A nanobody against a ribbon-helix-helix protein

This site asked a binder to cover nonpolar side chains while satisfying the charged and polar groups beside them, which give up water when buried. It spanned a strand, helices and a short loop of a ribbon-helix-helix domain-containing protein from Alphaproteobacteria. All structures and outcomes described here were computed, not measured.

Target sequence: MEKRSITISKHKTSVSLEPEYWDIIDNISIEKGLSISGVIELIDKEKNGNNLASEIRVYALNYLIKLSKKSLV

Starting nanobody (VHH): QWQLVESGGGLVQAGGSLRLSCTASGRISDVSAEGWYRQTAGNEREWVAFINRYGNLYYADSVKGRFTISRDNAKNTVYLQMNSLKPEDTAVYYCARLARDPYTGEYFLYWGQGTPVTVSS

This is the structural model for those sequences.
């Protein structure tokens, strides 16, 4: 588990994820041109769940699914 | 203050090879990730290859087996070896690095200027 301090809407929060998920988030941050906090804030605003780490993992999974579909099209 | 400079692009025949280099002008500490991204006219930038802070390598499906990313920390340089090039690899190639300030925890994204690669049939 790798822990990062993330600022969302001026509030610091702590997120722990397996390093593999942080790799996906880092890549999304670069590809989209958004800060890490910006990517996490985007994920948090799109979800009404109560576990941010779970929301991030699902988002990362969906990102990989989209990449797979580009290969099929 | 910090700059990434790409080199090694150009015109090459299909089936050929190119090696791209990306050198930082200053030392960038605490690099979380670095990689190569490419863009064709009228399209979004797409991921090509990525290396994490632990040295794990990731490749887009379209380049697996043909491209190799590597890093030389002593030279502060990341390379992309591109073999068996195809016309669809034609794009402007950008290197990028994502670095963390260890005191504030803020992440900074650094881009190169881009190096054009043209693969003719």
């Amino acid at each position: 588990m790798e822990k990062r301090s993330i600022t969302i809407s001026k509030h610091k929060t702590s997120v722990s994820l397996e390093p593999e998920y942080w790799d996906i988030i880092d890549n999304i941050s670069i590809e989209k041109g958004l800060s890490i906090s910006g990517v996490i804030e985007l994920i948090d605003k799109e979800k009404n769940g109560n576990n941010l780490a779970s929301e991030i993992r699902v988002y990362a999974l969906n990102y990989l699914i989209k990449l797979s579909k580009k290969s099929l099209v | 203050q910090w700059q990434l400079v790409e080199s090694g692009g150009g015109l090459v025949q299909a089936g050929g090879s190119l090696r791209l280099s990306c050198t930082a002008s200053g030392r960038i500490s605490d690099v979380s990730a670095e990689g190569w991204y490419r863009q064709t006219a009228g399209n979004e930038r797409e991921w090509v290859a990525f290396i994490n802070r632990y040295g794990n390598l990731y490749y887009a499906d379209s380049v697996k087996g043909r491209f190799t990313i590597s890093r030389d920390n002593a030279k502060n340089t990341v390379y992309l070896q591109m073999n068996s090039l195809k016309p669809e690899d034609t794009a402007v190639y950008y290197c990028a690095r994502l670095a963390r300030d260890p005191y504030t925890g803020e992440y900074f994204l650094y881009w190169g200027q881009g190096t054009p690669v043209t693969v003719s049939s």

Numbering runs sequentially along each chain, not by an antibody scheme. The nanobody met the target with its three binding loops, CDR1 to CDR3, and part of its framework. Every swap was made in the incumbent, the best nanobody so far.

Trial 1 made the swap Tyr107Glu in CDR3, where the tyrosine lay against target Arg4 and Ile36 and hydrogen-bonded to the arginine. Computed binding went down sharply. The variant could not be placed reliably, but a negative charge near the arginine was apparently no substitute for the ring.

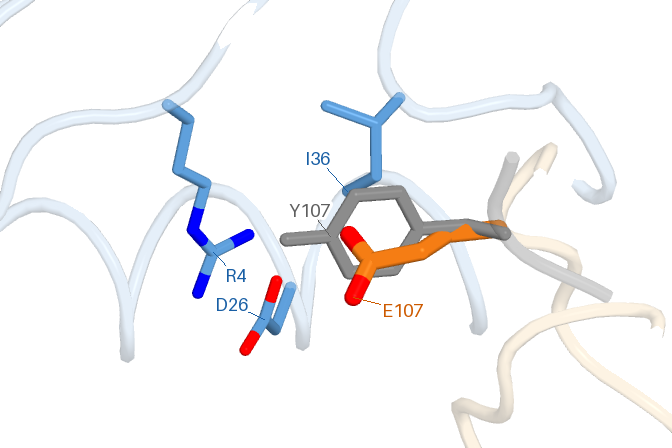
Tyr107Glu overlaid on the incumbent's pose, with the old side chain gray, the new one orange, and target Arg4, Asp26 and Ile36 blue. In every panel, a dashed line is a polar contact in that particular model; some don't hold up in repeat predictions, and the text doesn't count them.

Trial 2 combined Ala33Leu + Phe50Lys. The CDR1 alanine touched target Asp26, and the CDR2 phenylalanine covered Asp23, Asp26 and Asn27 on the target helix. The pair was predicted to bind worse, and its position was uncertain. Crowding by leucine or loss of the aromatic face could have been responsible.

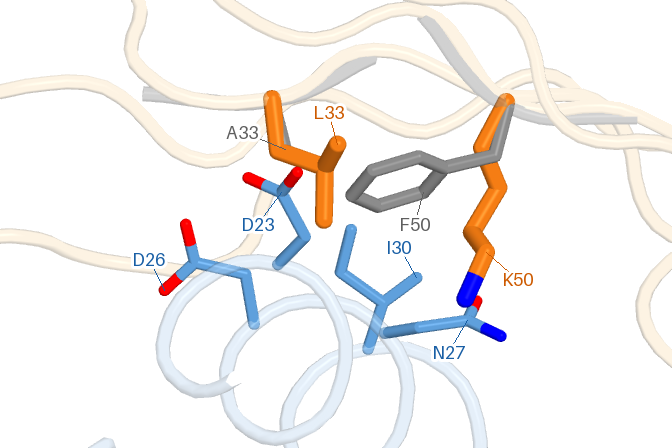
Ala33Leu + Phe50Lys overlaid on the incumbent's pose, near target Asp23, Asp26, Asn27 and Ile30.

Trial 3, Leu98Ser, changed a CDR3 residue resting on target Asp26, Ile30 and Ile36. It scored far below the incumbent. No dependable complex emerged; serine was probably too small and polar to cover the isoleucines.

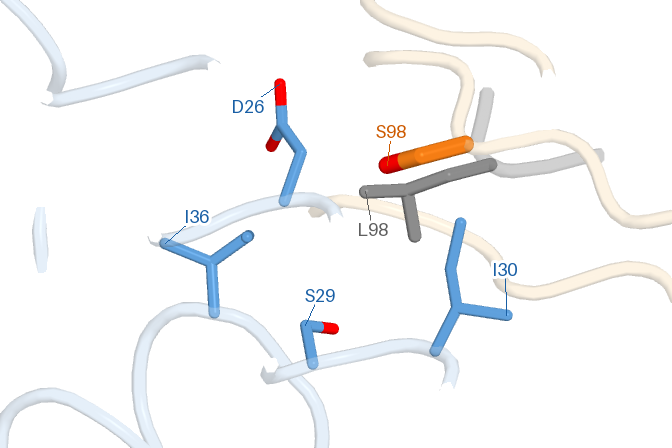
Leu98Ser beside target Asp26, Ser29, Ile30 and Ile36.

Trial 4, Ser32Gly, removed a CDR1 side chain that hydrogen-bonded to target Arg4 and Asp26. The variant was predicted to bind better and became the incumbent. Glycine only grazed the aspartate, but binder Leu109 gained packing against target Leu34 and a backbone hydrogen bond to target Ser35. A small shift in the nanobody's seating may have outweighed the lost bonds.

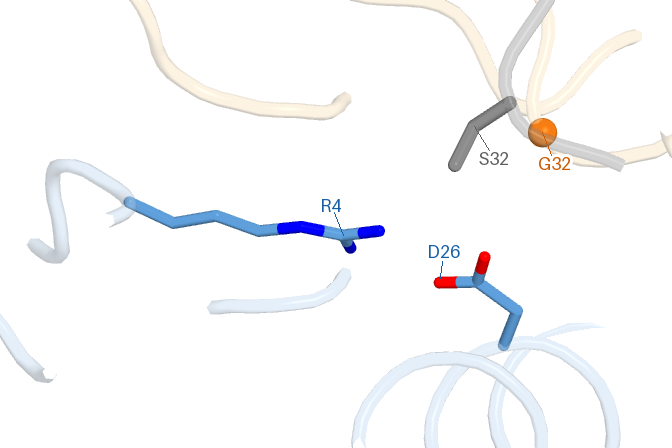
Ser32Gly beside target Arg4 and Asp26.

Trial 5 tested Tyr107Gly. The tyrosine now leaned on target Arg4 and Ile36 and shared a backbone-to-backbone hydrogen bond with the latter. The swap was predicted to impair binding severely and left the pose unresolved. Since glycine can still make backbone bonds, the likely costs were lost packing and a looser loop.

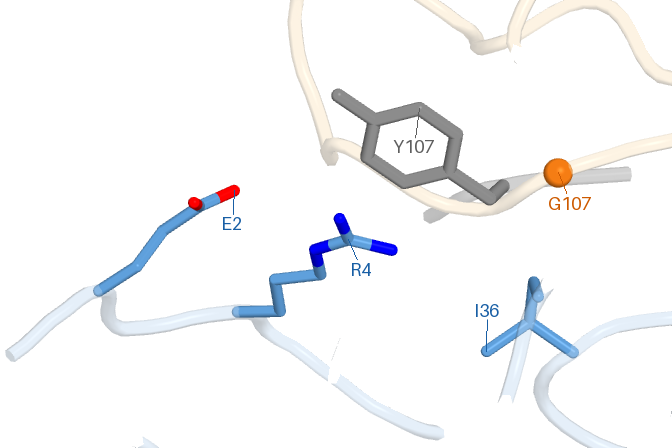
Tyr107Gly with target Glu2, Arg4 and Ile36.

Trial 6, Tyr107Val, replaced the same ring over target Arg4 and Ile36 with a branched hydrocarbon. Computed binding fell steeply, and no trustworthy contacts could be read. Nonpolar character alone seemed insufficient, perhaps because valine lacks the ring's reach.

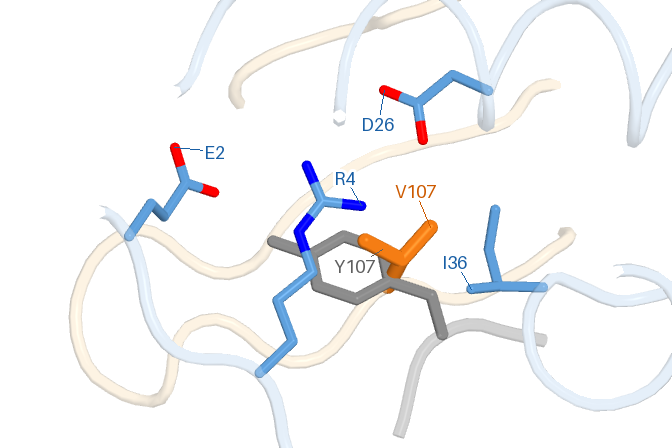
Tyr107Val with target Glu2, Arg4, Asp26 and Ile36.

Trial 7 introduced Gly32Tyr where the CDR1 glycine brushed target Asp26. It was predicted to bind much worse. The complex was poorly defined, though a broad, rigid ring may have been hard to fit among the target's charged side chains there.

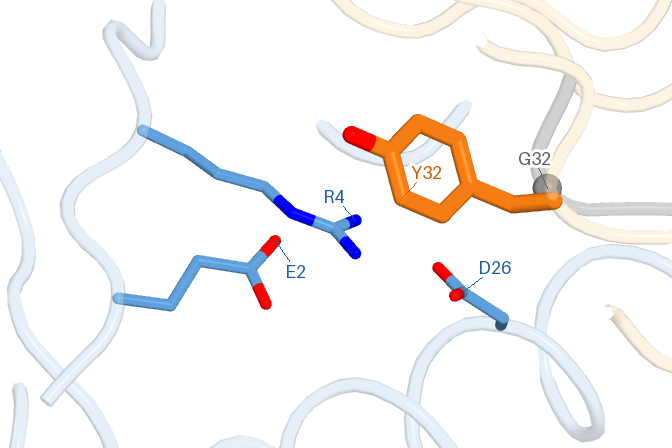
Gly32Tyr near target Glu2, Arg4 and Asp26.

Trial 8, Leu98Trp, enlarged the side chain then nestled against target Asp26 and Ile36. The variant scored far below the incumbent and had no reliable placement. Tryptophan is hydrophobic too, so its bulk and shape were the likelier problems.

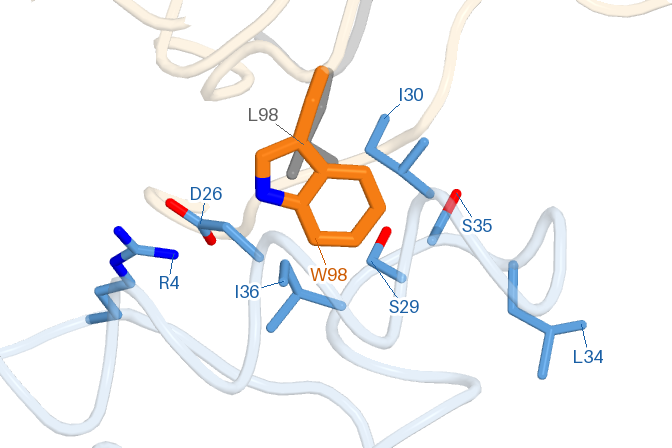
Leu98Trp overlaid on the incumbent's pose, among target residues including Asp26, Ile30 and Ile36.

Trial 9, Thr104Val, exchanged a hydroxyl for a methyl at a CDR3 position in faint contact with target Ser5 and Lys12. Computed binding went down. Valine made a backbone hydrogen bond to the lysine, so the contacts did not explain the loss. This spot may prefer a polar side chain.

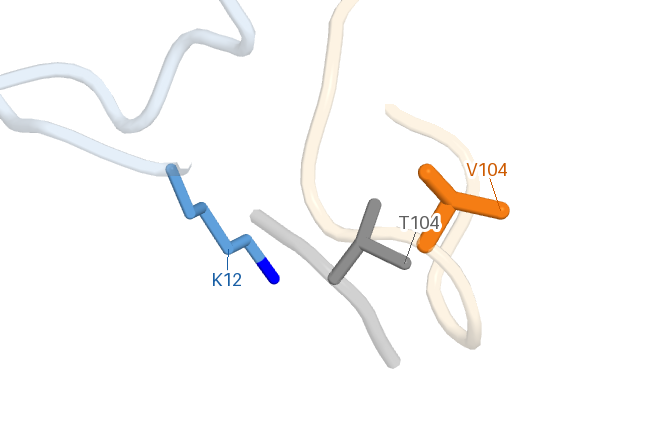
Thr104Val beside target Lys12.

Trial 10, Thr104Ser, trimmed the methyl from the same threonine near target Ser5 and Lys12. It scored about level with the incumbent, and threonine stayed. Serine made the same backbone bond as valine, suggesting that the hydroxyl accounted for the difference between them.

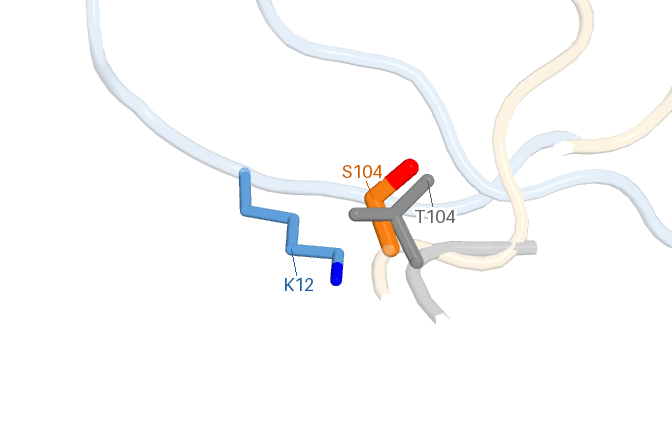
Thr104Ser beside target Lys12.

Trial 11 paired Gly105Tyr + Tyr107Thr in CDR3. The glycine skimmed target Ser5, while the tyrosine covered target Arg4 and Ile36. Together the swaps were predicted to impair binding greatly, with no clear bound arrangement. Losing the ring at 107 could have sufficed, so the effect at 105 remained unknown.

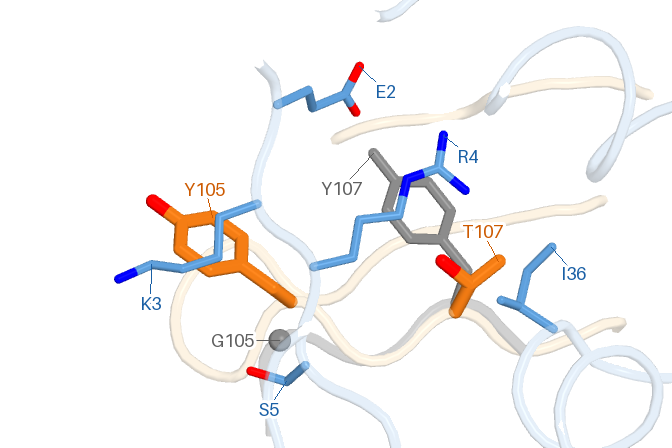
Gly105Tyr + Tyr107Thr overlaid on the incumbent's pose, near target Arg4, Ser5 and Ile36.

Trial 12, Phe108Pro, replaced a CDR3 ring that scarcely reached target Ser35. Computed binding went up, and the variant became the incumbent. Proline touched that serine just as lightly, and binder Leu109 lost its backbone bond to it, so the contacts offered no explanation. Proline restricts the backbone and may have steadied the loop.

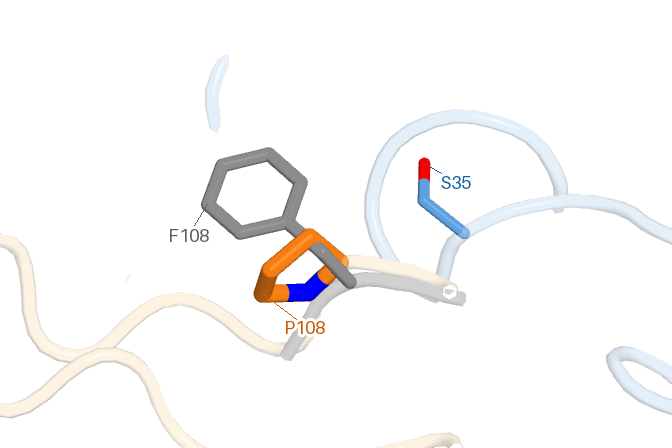
Phe108Pro next to target Ser35.

Trial 13, Tyr107Leu, put a sizeable aliphatic side chain where the ring met target Arg4 and Ile36. It was predicted to bind far worse, and its pose was uncertain. Together with the earlier swaps here, this pointed to a need for a flat aromatic surface, which can lie along an arginine and an isoleucine at once.

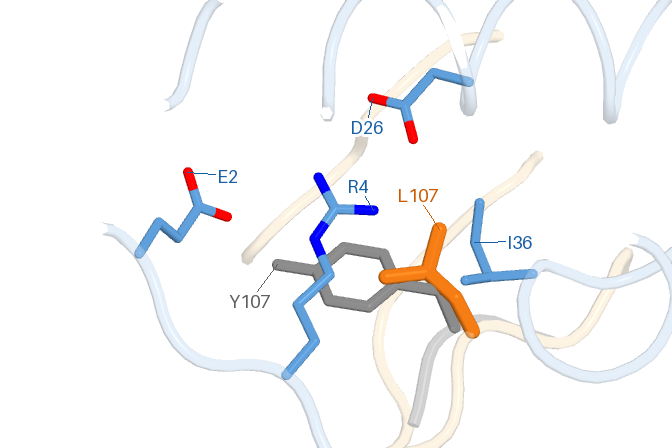
Tyr107Leu overlaid on the incumbent's pose, with target Glu2, Arg4, Asp26 and Ile36.

Trial 14, Glu106Lys, reversed a charge in CDR3. The glutamate ran along target Ser5 and Ile6 and hydrogen-bonded to target Thr7 and Ser37. Computed binding dropped heavily. Lysine's contacts could not be established, but its ammonium group cannot accept hydrogen bonds from hydroxyls as a carboxylate can, which probably mattered.

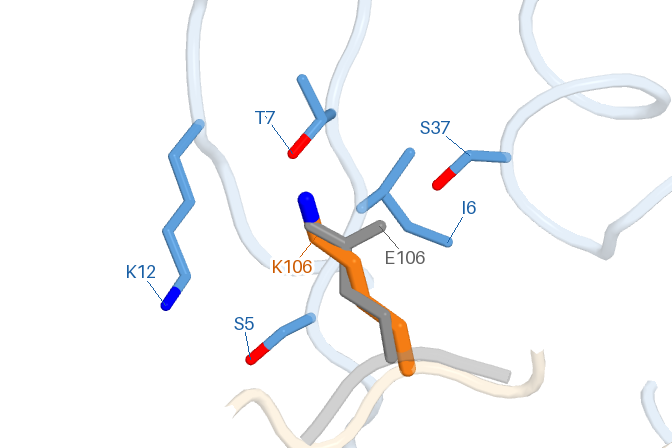
Glu106Lys overlaid on the incumbent's pose, with target Ser5, Ile6, Thr7, Lys12 and Ser37.

Trial 15 combined Gly32Ser + Tyr54Ser. The glycine lightly touched target Asp26, and the CDR2 tyrosine both packed against and hydrogen-bonded to target Asp23. The pair scored above the incumbent and was carried forward. Binder Ser32 regained its bonds to target Arg4 and Asp26, while binder Ser54 hardly reached target Asp23. Binder Arg53 traded a salt bridge with target Asp26 for one with target Glu2 and gained a hydrogen bond to the backbone of target Pro19. That rearrangement may have helped, but neither swap could be credited alone.

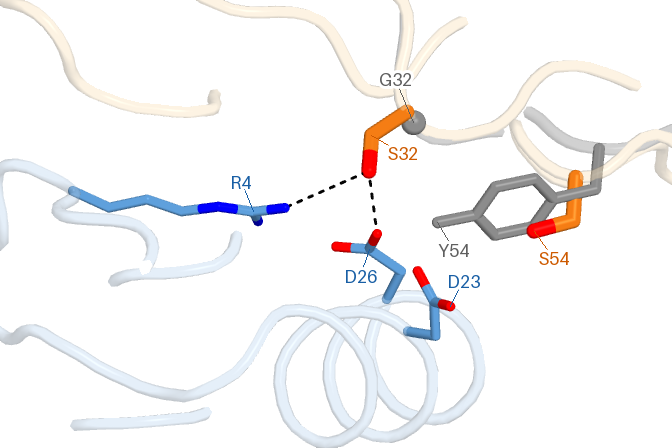
Gly32Ser + Tyr54Ser with target Arg4, Asp23 and Asp26.

Trial 16, Ser32Arg, replaced the serine bonded to target Arg4 and Asp26. Predicted binding was essentially unchanged, and serine stayed. The long, flexible arginine formed salt bridges with target Glu2, Asp23 and Asp26 but pressed against positively charged target Arg4, while binder Asp30 came near target Glu2. Repulsion and the cost of burying charge may have cancelled the gains.

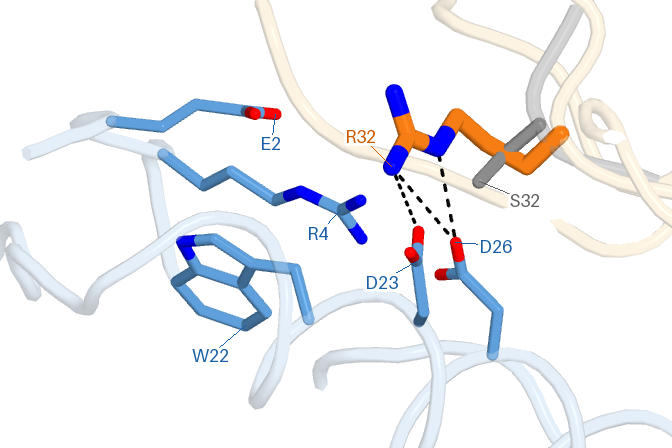
Ser32Arg among target Glu2, Arg4, Trp22, Asp23 and Asp26.

Trial 17 tested Arg53Tyr + Leu98His. The CDR2 arginine formed salt bridges with target Glu2 and Asp23 and bonded to the backbone of target Pro19; the leucine sat on target Asp26 and Ile36. The variant was predicted to bind much worse and could not be positioned with confidence. Lost salt bridges, a polar ring at 98, or both could have been the cause.

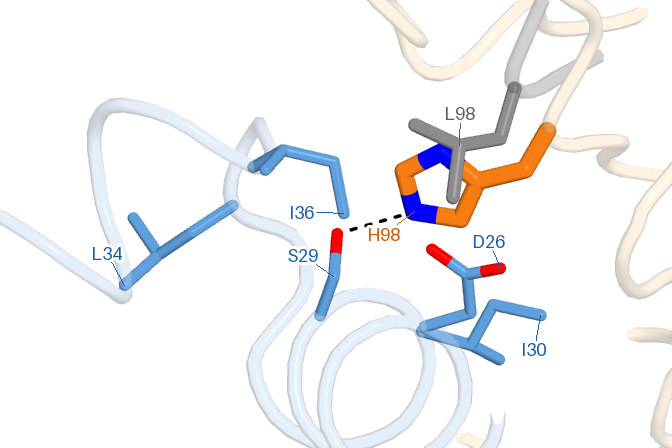
Leu98His with target Asp26, Ser29, Ile30, Leu34 and Ile36.

Trial 18, Leu98Asn, exchanged the leucine against target Asp26 and Ile36 for a polar residue of similar size. It scored far below the incumbent. Asparagine hydrogen-bonded to target Ser29, and binder Ser54 and Tyr58 gained bonds to the same helix. These apparently could not repay the lost nonpolar packing.

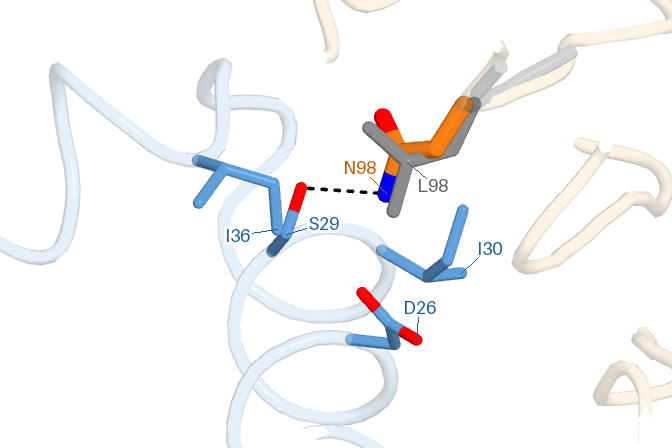
Leu98Asn with target Asp26, Ser29, Ile30 and Ile36.

Trial 19 returned to Thr104Ser, with the threonine now making backbone hydrogen bonds to target Ser5 and Lys12. Computed binding held about steady, and the incumbent remained. Serine kept both bonds, suggesting again that the methyl contributed little.

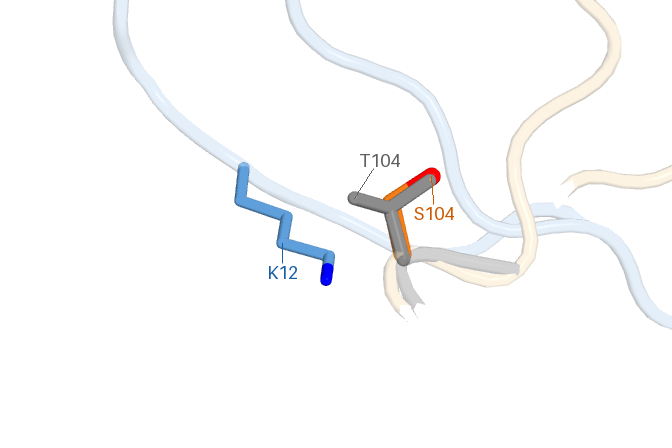
Thr104Ser next to target Lys12.

The best design came from trial 15 and was predicted to bind far better than the start, with a confidently modelled interface. Because position 32 had returned to serine, it differed from the start only by Tyr54Ser + Phe108Pro.

Final nanobody: QWQLVESGGGLVQAGGSLRLSCTASGRISDVSAEGWYRQTAGNEREWVAFINRSGNLYYADSVKGRFTISRDNAKNTVYLQMNSLKPEDTAVYYCARLARDPYTGEYPLYWGQGTPVTVSS

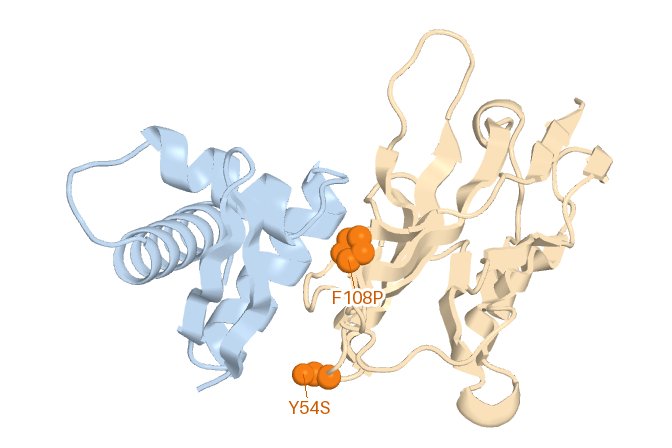
The final complex, with the target pale blue, the nanobody pale orange and the side chains that differ from the start as orange spheres.

The predictions favored a binder anchored by three CDR3 side chains: a medium-sized aliphatic Leu98 against target Asp26 and Ile36, an acidic Glu106 bonding to target Thr7 and Ser37, and an aromatic Tyr107 across target Arg4 and Ile36. Around them, binder residues 104 and 105 made backbone bonds to the target's strands, with threonine or serine suiting 104, and proline was preferred to phenylalanine at 108. Binder Ala33, Tyr37 and Phe50 covered target Ile30, and binder Arg53 met target Glu2 and Asp23, though none of these four was tested alone. Position 32 accommodated glycine, serine or arginine.

The predictions disfavored polar or oversized residues at binder position 98, lysine at 106, loss of the ring at 107, tyrosine at 32 and, less strongly, valine at 104. They gave no automatic reward for extra hydrogen bonds or salt bridges, and consistently favored keeping the packing around target Ile36.